Mutations at the interface between a nanobody and NosL

The surface covered by the binder lay on NosL, a nitrous oxide reductase accessory protein from Rummeliibacillus. It consisted mainly of loops, bordered by helices, and mixed nonpolar with charged side chains. The binder was a 116-residue nanobody, and both chains were numbered sequentially. Binding was never measured, and every structure and effect described here came from computational prediction.

Target sequence: MPENTDCAFCNMVVYQQNVPLGVFSAQAIKKTGKVVYYDDISCLLYDEVKNRETNKKYVRDYKTLNWVQAEKATYVKTSLTSPMDDGYIYFAKEVEAKNYIAKHLGTKIVPFQAVQKESVQKYQ

Starting nanobody: QVQLQESGGGLVQPGGSLRLSCAASGDISSFLRMGWYRQSPGKQRELVATILSSGKIIHVYSVKGRFTISRENAKNAWYLQMNSLKPEDTGVYYCHAFDKYGDNSWGQGTQVTVSS

At each step, a script mutated the current lead, meaning the best nanobody so far, and the variant was compared with it.

Step 1. L32I, S53Y and N104V altered all three binding loops. Leu32 (CDR1) had rested on target Lys122 and Tyr123, Ser53 (CDR2) had no steady partner, and Asn104 (CDR3) had touched target Cys10 and Asn11 while hydrogen-bonding to the Phe9 backbone. Once these mutations were introduced, the nanobody was predicted to bind more tightly, and it became the current lead. Ile32 lay against target Tyr46 and Tyr123, Tyr53 also reached Tyr123, and Val104 kept the packing without the hydrogen bond. Binder Tyr37 and His96 gained hydrogen bonds to the target backbone at Val13 and Cys10, respectively. Better burial of the target tyrosines may have helped, although no mutation was isolated.

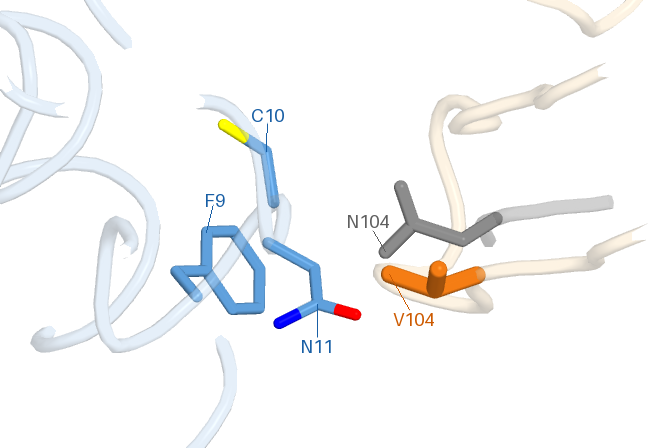
N104V beside target Phe9, Cys10 and Asn11, with the old side chain gray, the new one orange and target residues blue. Dashes in these pictures mark polar contacts in a single prediction; the text follows the consensus of the predictions, so the two can differ.

Step 2. L52A and Y53W changed neighbouring CDR2 residues that had leaned on target Asp85 and Tyr123, respectively. The predicted affinity came out far behind the current lead's, and no reliable pose emerged. Alanine may have left a gap, or tryptophan may have crowded the site.

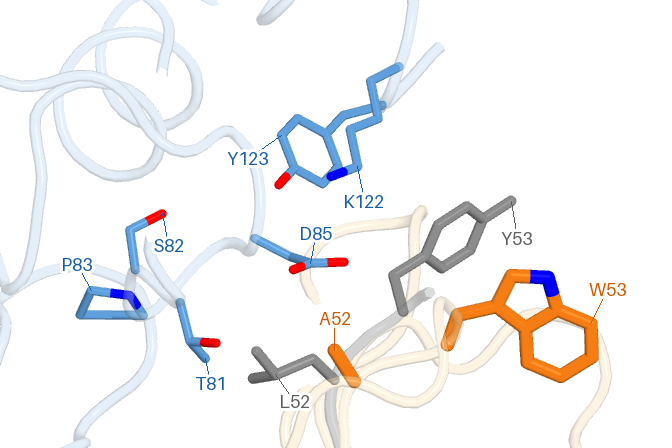
L52A and Y53W near target Pro83, Asp85 and Tyr123.

Step 3. I32W and F98M replaced Ile32, lying against target Tyr46 and Tyr123, and CDR3 Phe98, which covered target Phe9, Cys10 and Met84. The binder bearing them was expected to stick far worse than the current lead and could not be placed with confidence. Tryptophan was possibly too bulky, and flexible methionine a poor substitute for a flat ring.

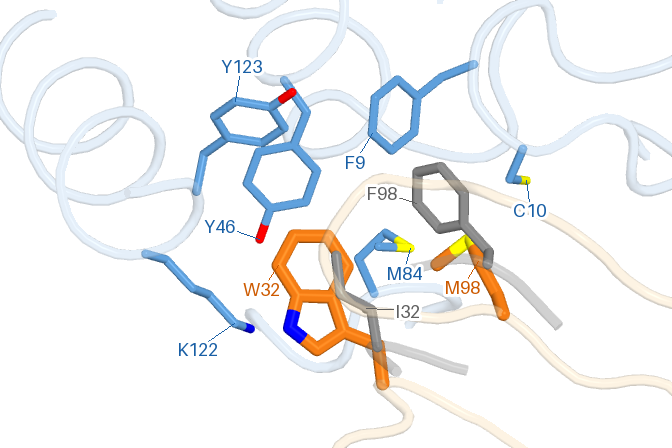
I32W and F98M among target Phe9, Cys10, Tyr46, Met84 and Tyr123.

Step 4. K56P, K100W and Y101F were combined. In CDR2, Lys56 had touched target Thr81 and formed a salt bridge with Asp85; in CDR3, the Lys100 backbone had hydrogen-bonded to target Tyr46, and Tyr101 had grazed Lys50. Modelled with the target, the variant seemed a much weaker binder, with no settled position. Proline's backbone constraint or tryptophan's bulk could have been responsible.

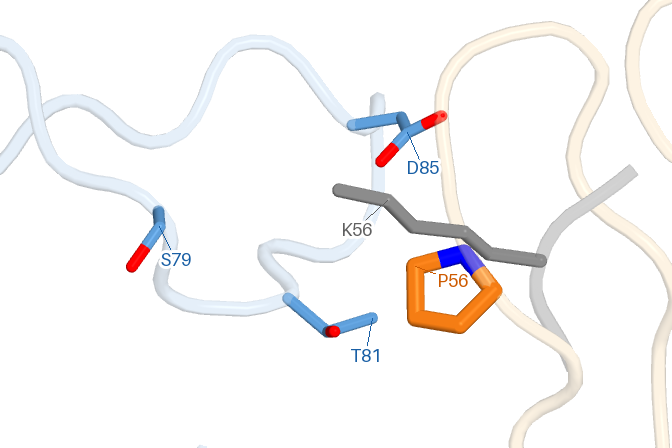
K56P near target Ser79, Thr81 and Asp85, overlaid on the earlier design's pose.

Step 5. T50P changed a residue at the base of CDR2 that had sat against target Met12. With it, predicted binding became far weaker and the pose uncertain. Proline lacks a backbone amide hydrogen, so it probably disturbed the strand supporting the loop.

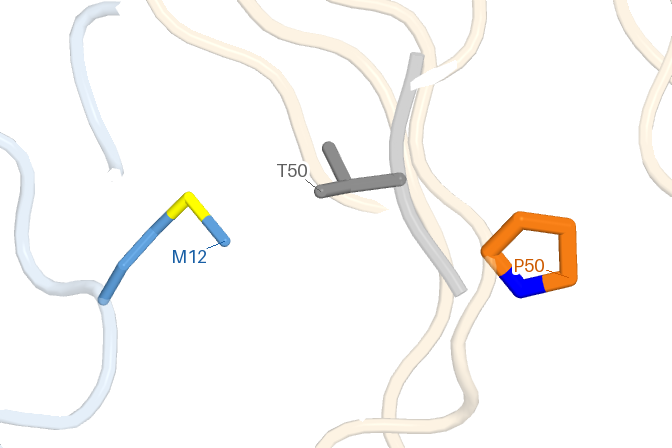
T50P beside target Met12, overlaid on the earlier design's pose.

Step 6. Y53I exchanged the ring resting on target Tyr123 for a branched aliphatic group. The computed affinity fell behind the current lead's, and no dependable pose was found. This single mutation suggested that hydrophobicity alone was insufficient and that tyrosine's reach or shape mattered.

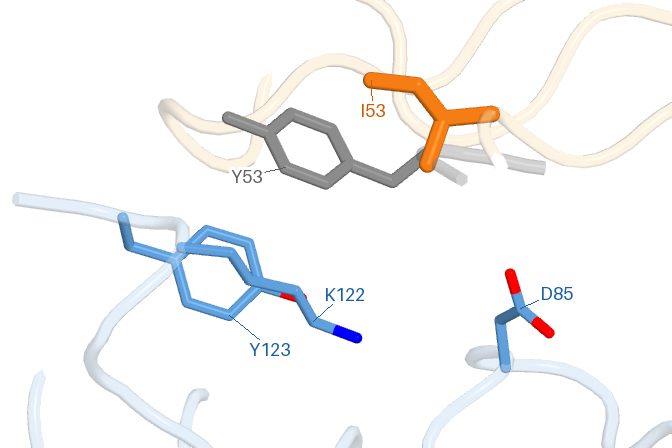
Y53I near target Asp85, Lys122 and Tyr123.

Step 7. G102M added a side chain to a CDR3 glycine that had only brushed target Phe9. The resulting binder was predicted to hold far less well than the current lead, and its placement was unresolved. So faint a contact did not explain this; the loop may have needed glycine's small size or backbone freedom.

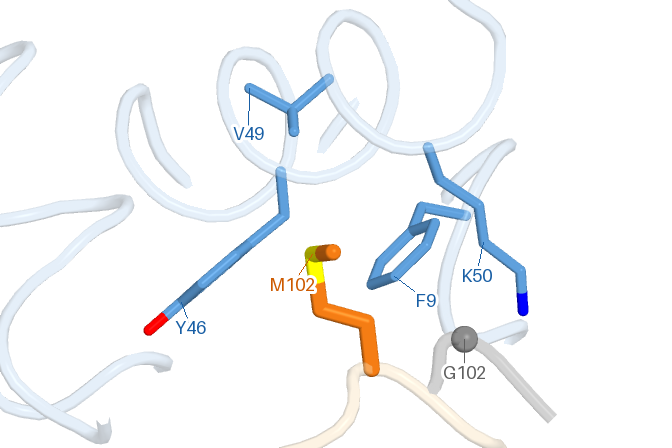
G102M near target Phe9, Tyr46, Val49 and Lys50.

Step 8. R33S, L52R and Y53L came together. CDR1 Arg33 had formed a salt bridge with target Asp39, hydrogen-bonded to the Pro83 backbone and touched Cys10 and Met12, while Leu52 and Tyr53 had met target Asp85 and Tyr123. In the model, the variant appeared to bind much more weakly and lacked a credible pose. Serine could not replace the salt bridge, a plausible cause, although either CDR2 mutation might have contributed.

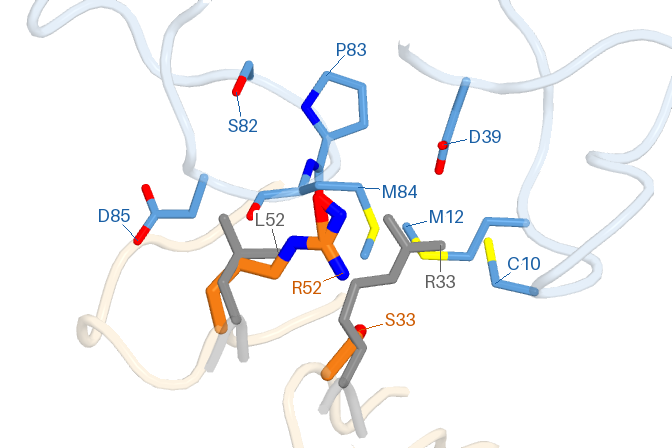
L52R and R33S near target Met12, Asp39, Pro83 and Asp85.

Step 9. Y101N replaced the CDR3 tyrosine that had skimmed target Lys50. Once it was introduced, the nanobody became a tighter binder by prediction and took over as the current lead. Asn101 remained just as marginal, but binder Ile32 now also reached target Met84. The local contacts offered no explanation; asparagine, common in turns, may have suited the loop's shape.

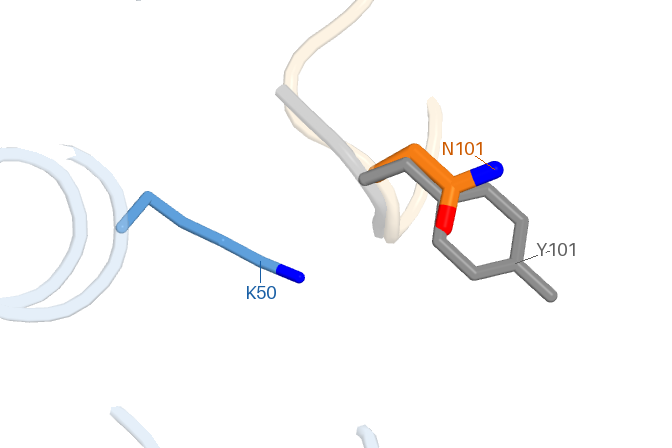
Y101N beside target Lys50.

Step 10. R33K and K100D altered two basic residues. Arg33 had engaged target Cys10, Met12, Asp39 and Pro83, while Lys100 had lain along target Tyr123 with its backbone bonded to Tyr46. The predicted affinity came out far below the current lead's, without a trustworthy pose. R33K preserved the charge, whereas K100D reversed it and shortened the side chain, making it the likelier cause.

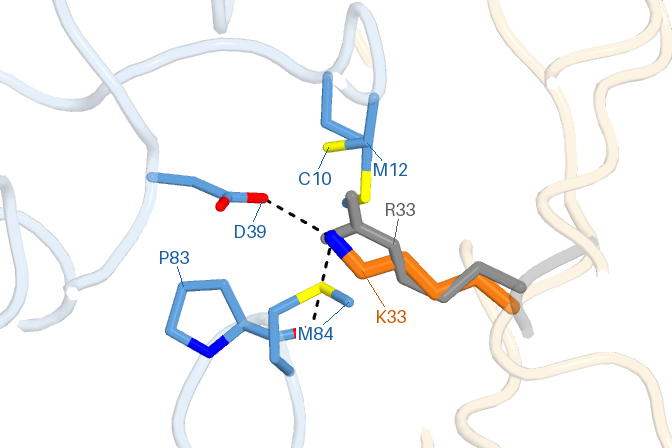
R33K among target Cys10, Met12, Asp39, Pro83 and Met84.

Step 11. R33K was paired with I58L, changing the partner of target Asp39 and a CDR2 isoleucine that had touched target Thr81. The binder bearing both was predicted to stick far better and became the current lead. Lys33 kept the target contacts with Asp39, Pro83 and Met12, and exchanged Cys10 for Met84. Leu58 spanned target Leu21 and Thr81, while binder Lys56 lost its salt bridge to target Asp85. Closer nonpolar packing may have driven the gain, though the two mutations could not be separated. Lysine's acceptance here further implicated K100D in step 10.

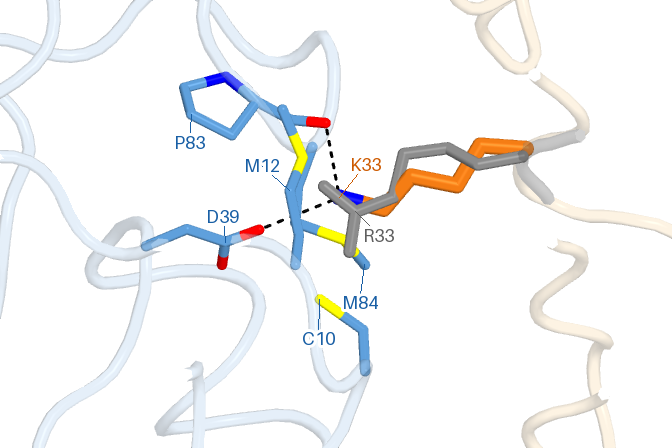
R33K against target Cys10, Met12, Asp39, Pro83 and Met84.

Step 12. I32F, K33R and L58V were introduced together. On the target, Ile32 had contacted Tyr46, Met84 and Tyr123, Lys33 had paired with Asp39, and Leu58 had covered Leu21 and Thr81. The modelled variant looked a far weaker binder, with no assured pose. Arginine had been accommodated earlier, so crowding by phenylalanine or valine's shorter reach may have added to any cost of restoring it.

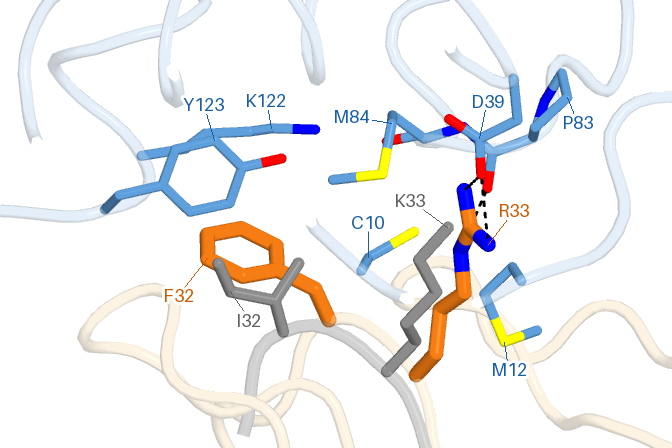
K33R and I32F near target Asp39, Pro83, Met84 and Tyr123.

Step 13. K56L, I57H and N101Q affected the periphery, where Lys56 had rested on target Thr81, Ile57 had scarcely met it, and Asn101 had grazed target Lys50. With these mutations, predicted binding weakened greatly and the nanobody could not be reliably positioned. These light contacts did not account for so large a loss.

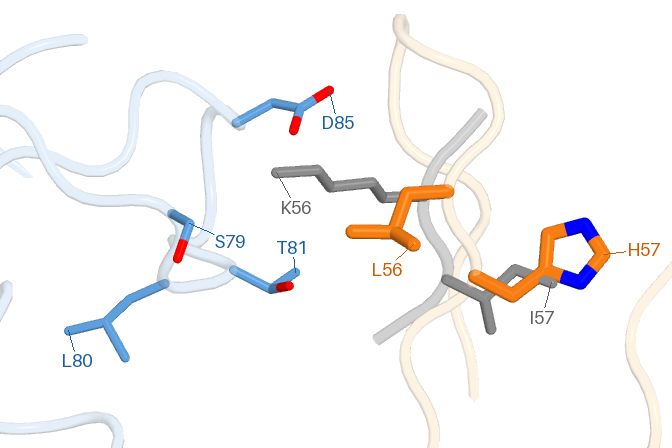
K56L and I57H near target Ser79, Leu80, Thr81 and Asp85, overlaid on the earlier design's pose.

Step 14. I32M and K56Q replaced the isoleucine among target Tyr46, Met84 and Tyr123 and the lysine on target Thr81. The computed affinity came out behind the current lead's. Met32 retained the same partners and Gln56 hydrogen-bonded to target Thr81, so lost contacts were not the explanation. Methionine's flexibility or the removal of positive charge near target Asp85 may have been costly.

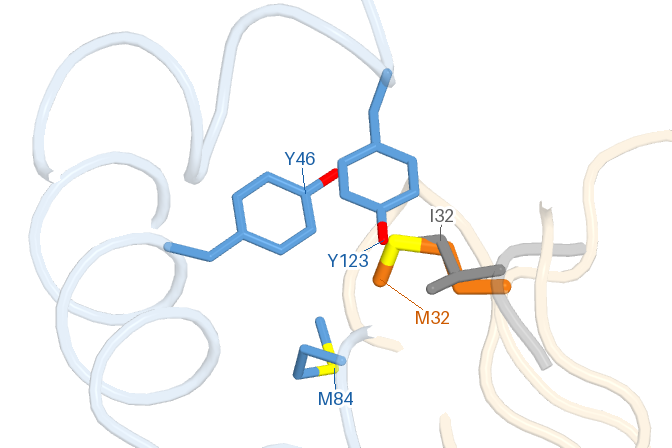
I32M among target Tyr46, Met84 and Tyr123.

Step 15. Y53D and S54G changed two CDR2 residues whose backbones had hydrogen-bonded to target Asp85. Ser54 had also bonded to it through its side chain, and Tyr53 had leaned on target Tyr123. The binder carrying both was expected to stick far worse than the current lead, and its pose was indeterminate. Removing a hydroxyl and adding negative charge beside an aspartate probably undermined this network.

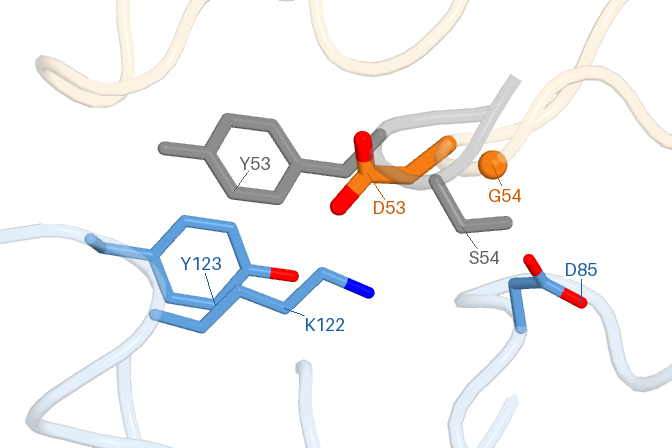
Y53D and S54G near target Asp85, Lys122 and Tyr123.

Step 16. I32D, L52I and L58F altered three aliphatic residues. On the target, Ile32 had met Tyr46, Met84 and Tyr123, Leu52 had met Asp85, and Leu58 had met Leu21 and Thr81. As modelled, the variant seemed a much weaker binder and found no convincing pose. Placing a charge in the nonpolar site around position 32 was a likely penalty, though it was not tested alone.

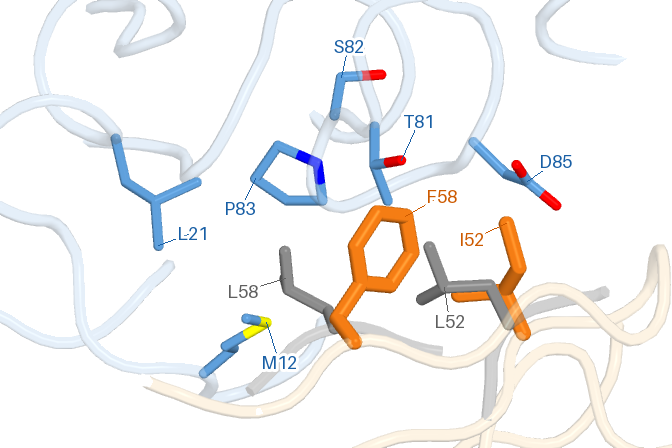
L58F and L52I near target Leu21, Thr81 and Asp85, overlaid on the earlier design's pose.

Step 17. I32T, Y53H and S54R replaced two residues flanking target Tyr123 and the serine bonded to target Asp85. Once they were introduced, predicted binding became far weaker, with no secure placement. Threonine and histidine offered less nonpolar surface, and arginine, despite its complementary charge, may have been too long to mimic serine.

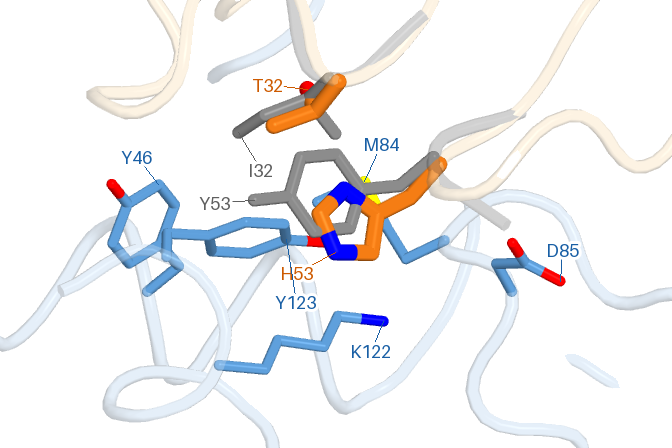
I32T and Y53H near target Tyr46, Met84, Asp85 and Tyr123.

Step 18. K33N, K100T and N101R were combined. Lys33 had paired with target Asp39, Lys100 had lain on target Tyr123 with backbone bonds to Tyr46 and Lys50, and Asn101 had brushed that same Lys50. The predicted affinity came out far behind the current lead's, and the pose was unreliable. Neutral asparagine could not sustain a salt bridge, and arginine may have been repelled by target Lys50.

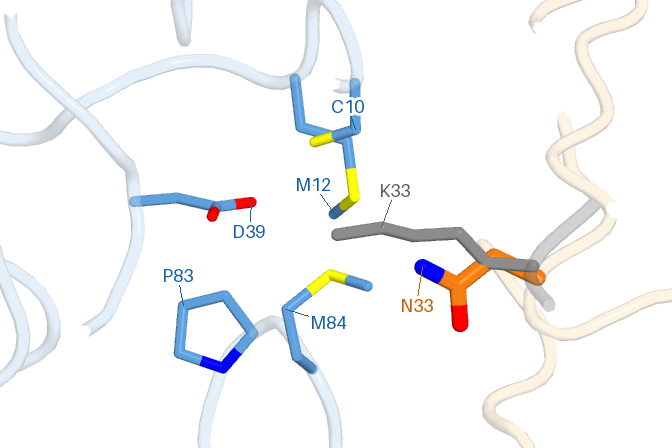
K33N among target Cys10, Met12, Asp39, Pro83 and Met84.

The best design overall was that of step 11, carrying L32I, R33K, S53Y, I58L, Y101N and N104V. It had a confidently modelled interface and was predicted to bind far better than the starting nanobody.

Final nanobody: QVQLQESGGGLVQPGGSLRLSCAASGDISSFIKMGWYRQSPGKQRELVATILYSGKILHVYSVKGRFTISRENAKNAWYLQMNSLKPEDTGVYYCHAFDKNGDVSWGQGTQVTVSS

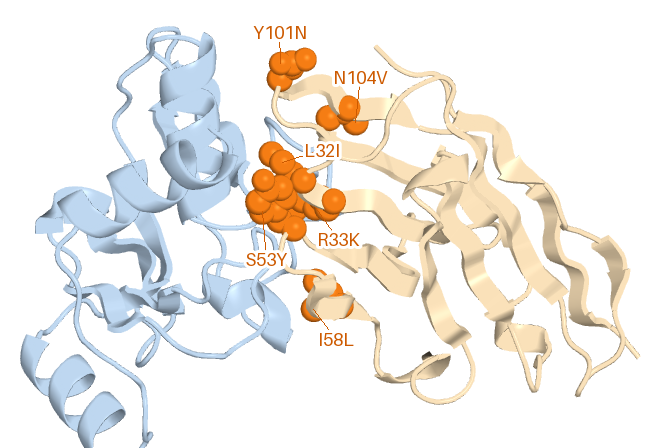
The final complex, with the target pale blue, the binder pale orange and side chains differing from the start as orange spheres.

The predictions favored a binder with a positive side chain at position 33, lysine in the best design, pairing with target Asp39 beside Met12 and Pro83. Around target Tyr46, Met84 and Tyr123, they favored the binder's compact, nonpolar Ile32, aromatic Tyr53 and long Lys100. Target Asp85 was best served by binder Leu52, the Ser54 hydroxyl and the CDR2 backbone, and the target's Leu21 and Thr81 patch by binder Leu58, with Lys56 alongside. The target loop from Phe9 to Met12 was covered by the binder's nonpolar Phe98 and Val104, supported by His96 and framework Tyr37 and Trp106. Asparagine at 101 and glycine at 102 were preferred despite making little contact.

The predictions disfavored proline at binder position 50, isoleucine at 53 and methionine at 102, each tested alone. Less certainly, because the evidence came from combined mutations, they argued against aromatic or polar residues at 32, loss of charge at 33, and acidic residues at 53 or 100.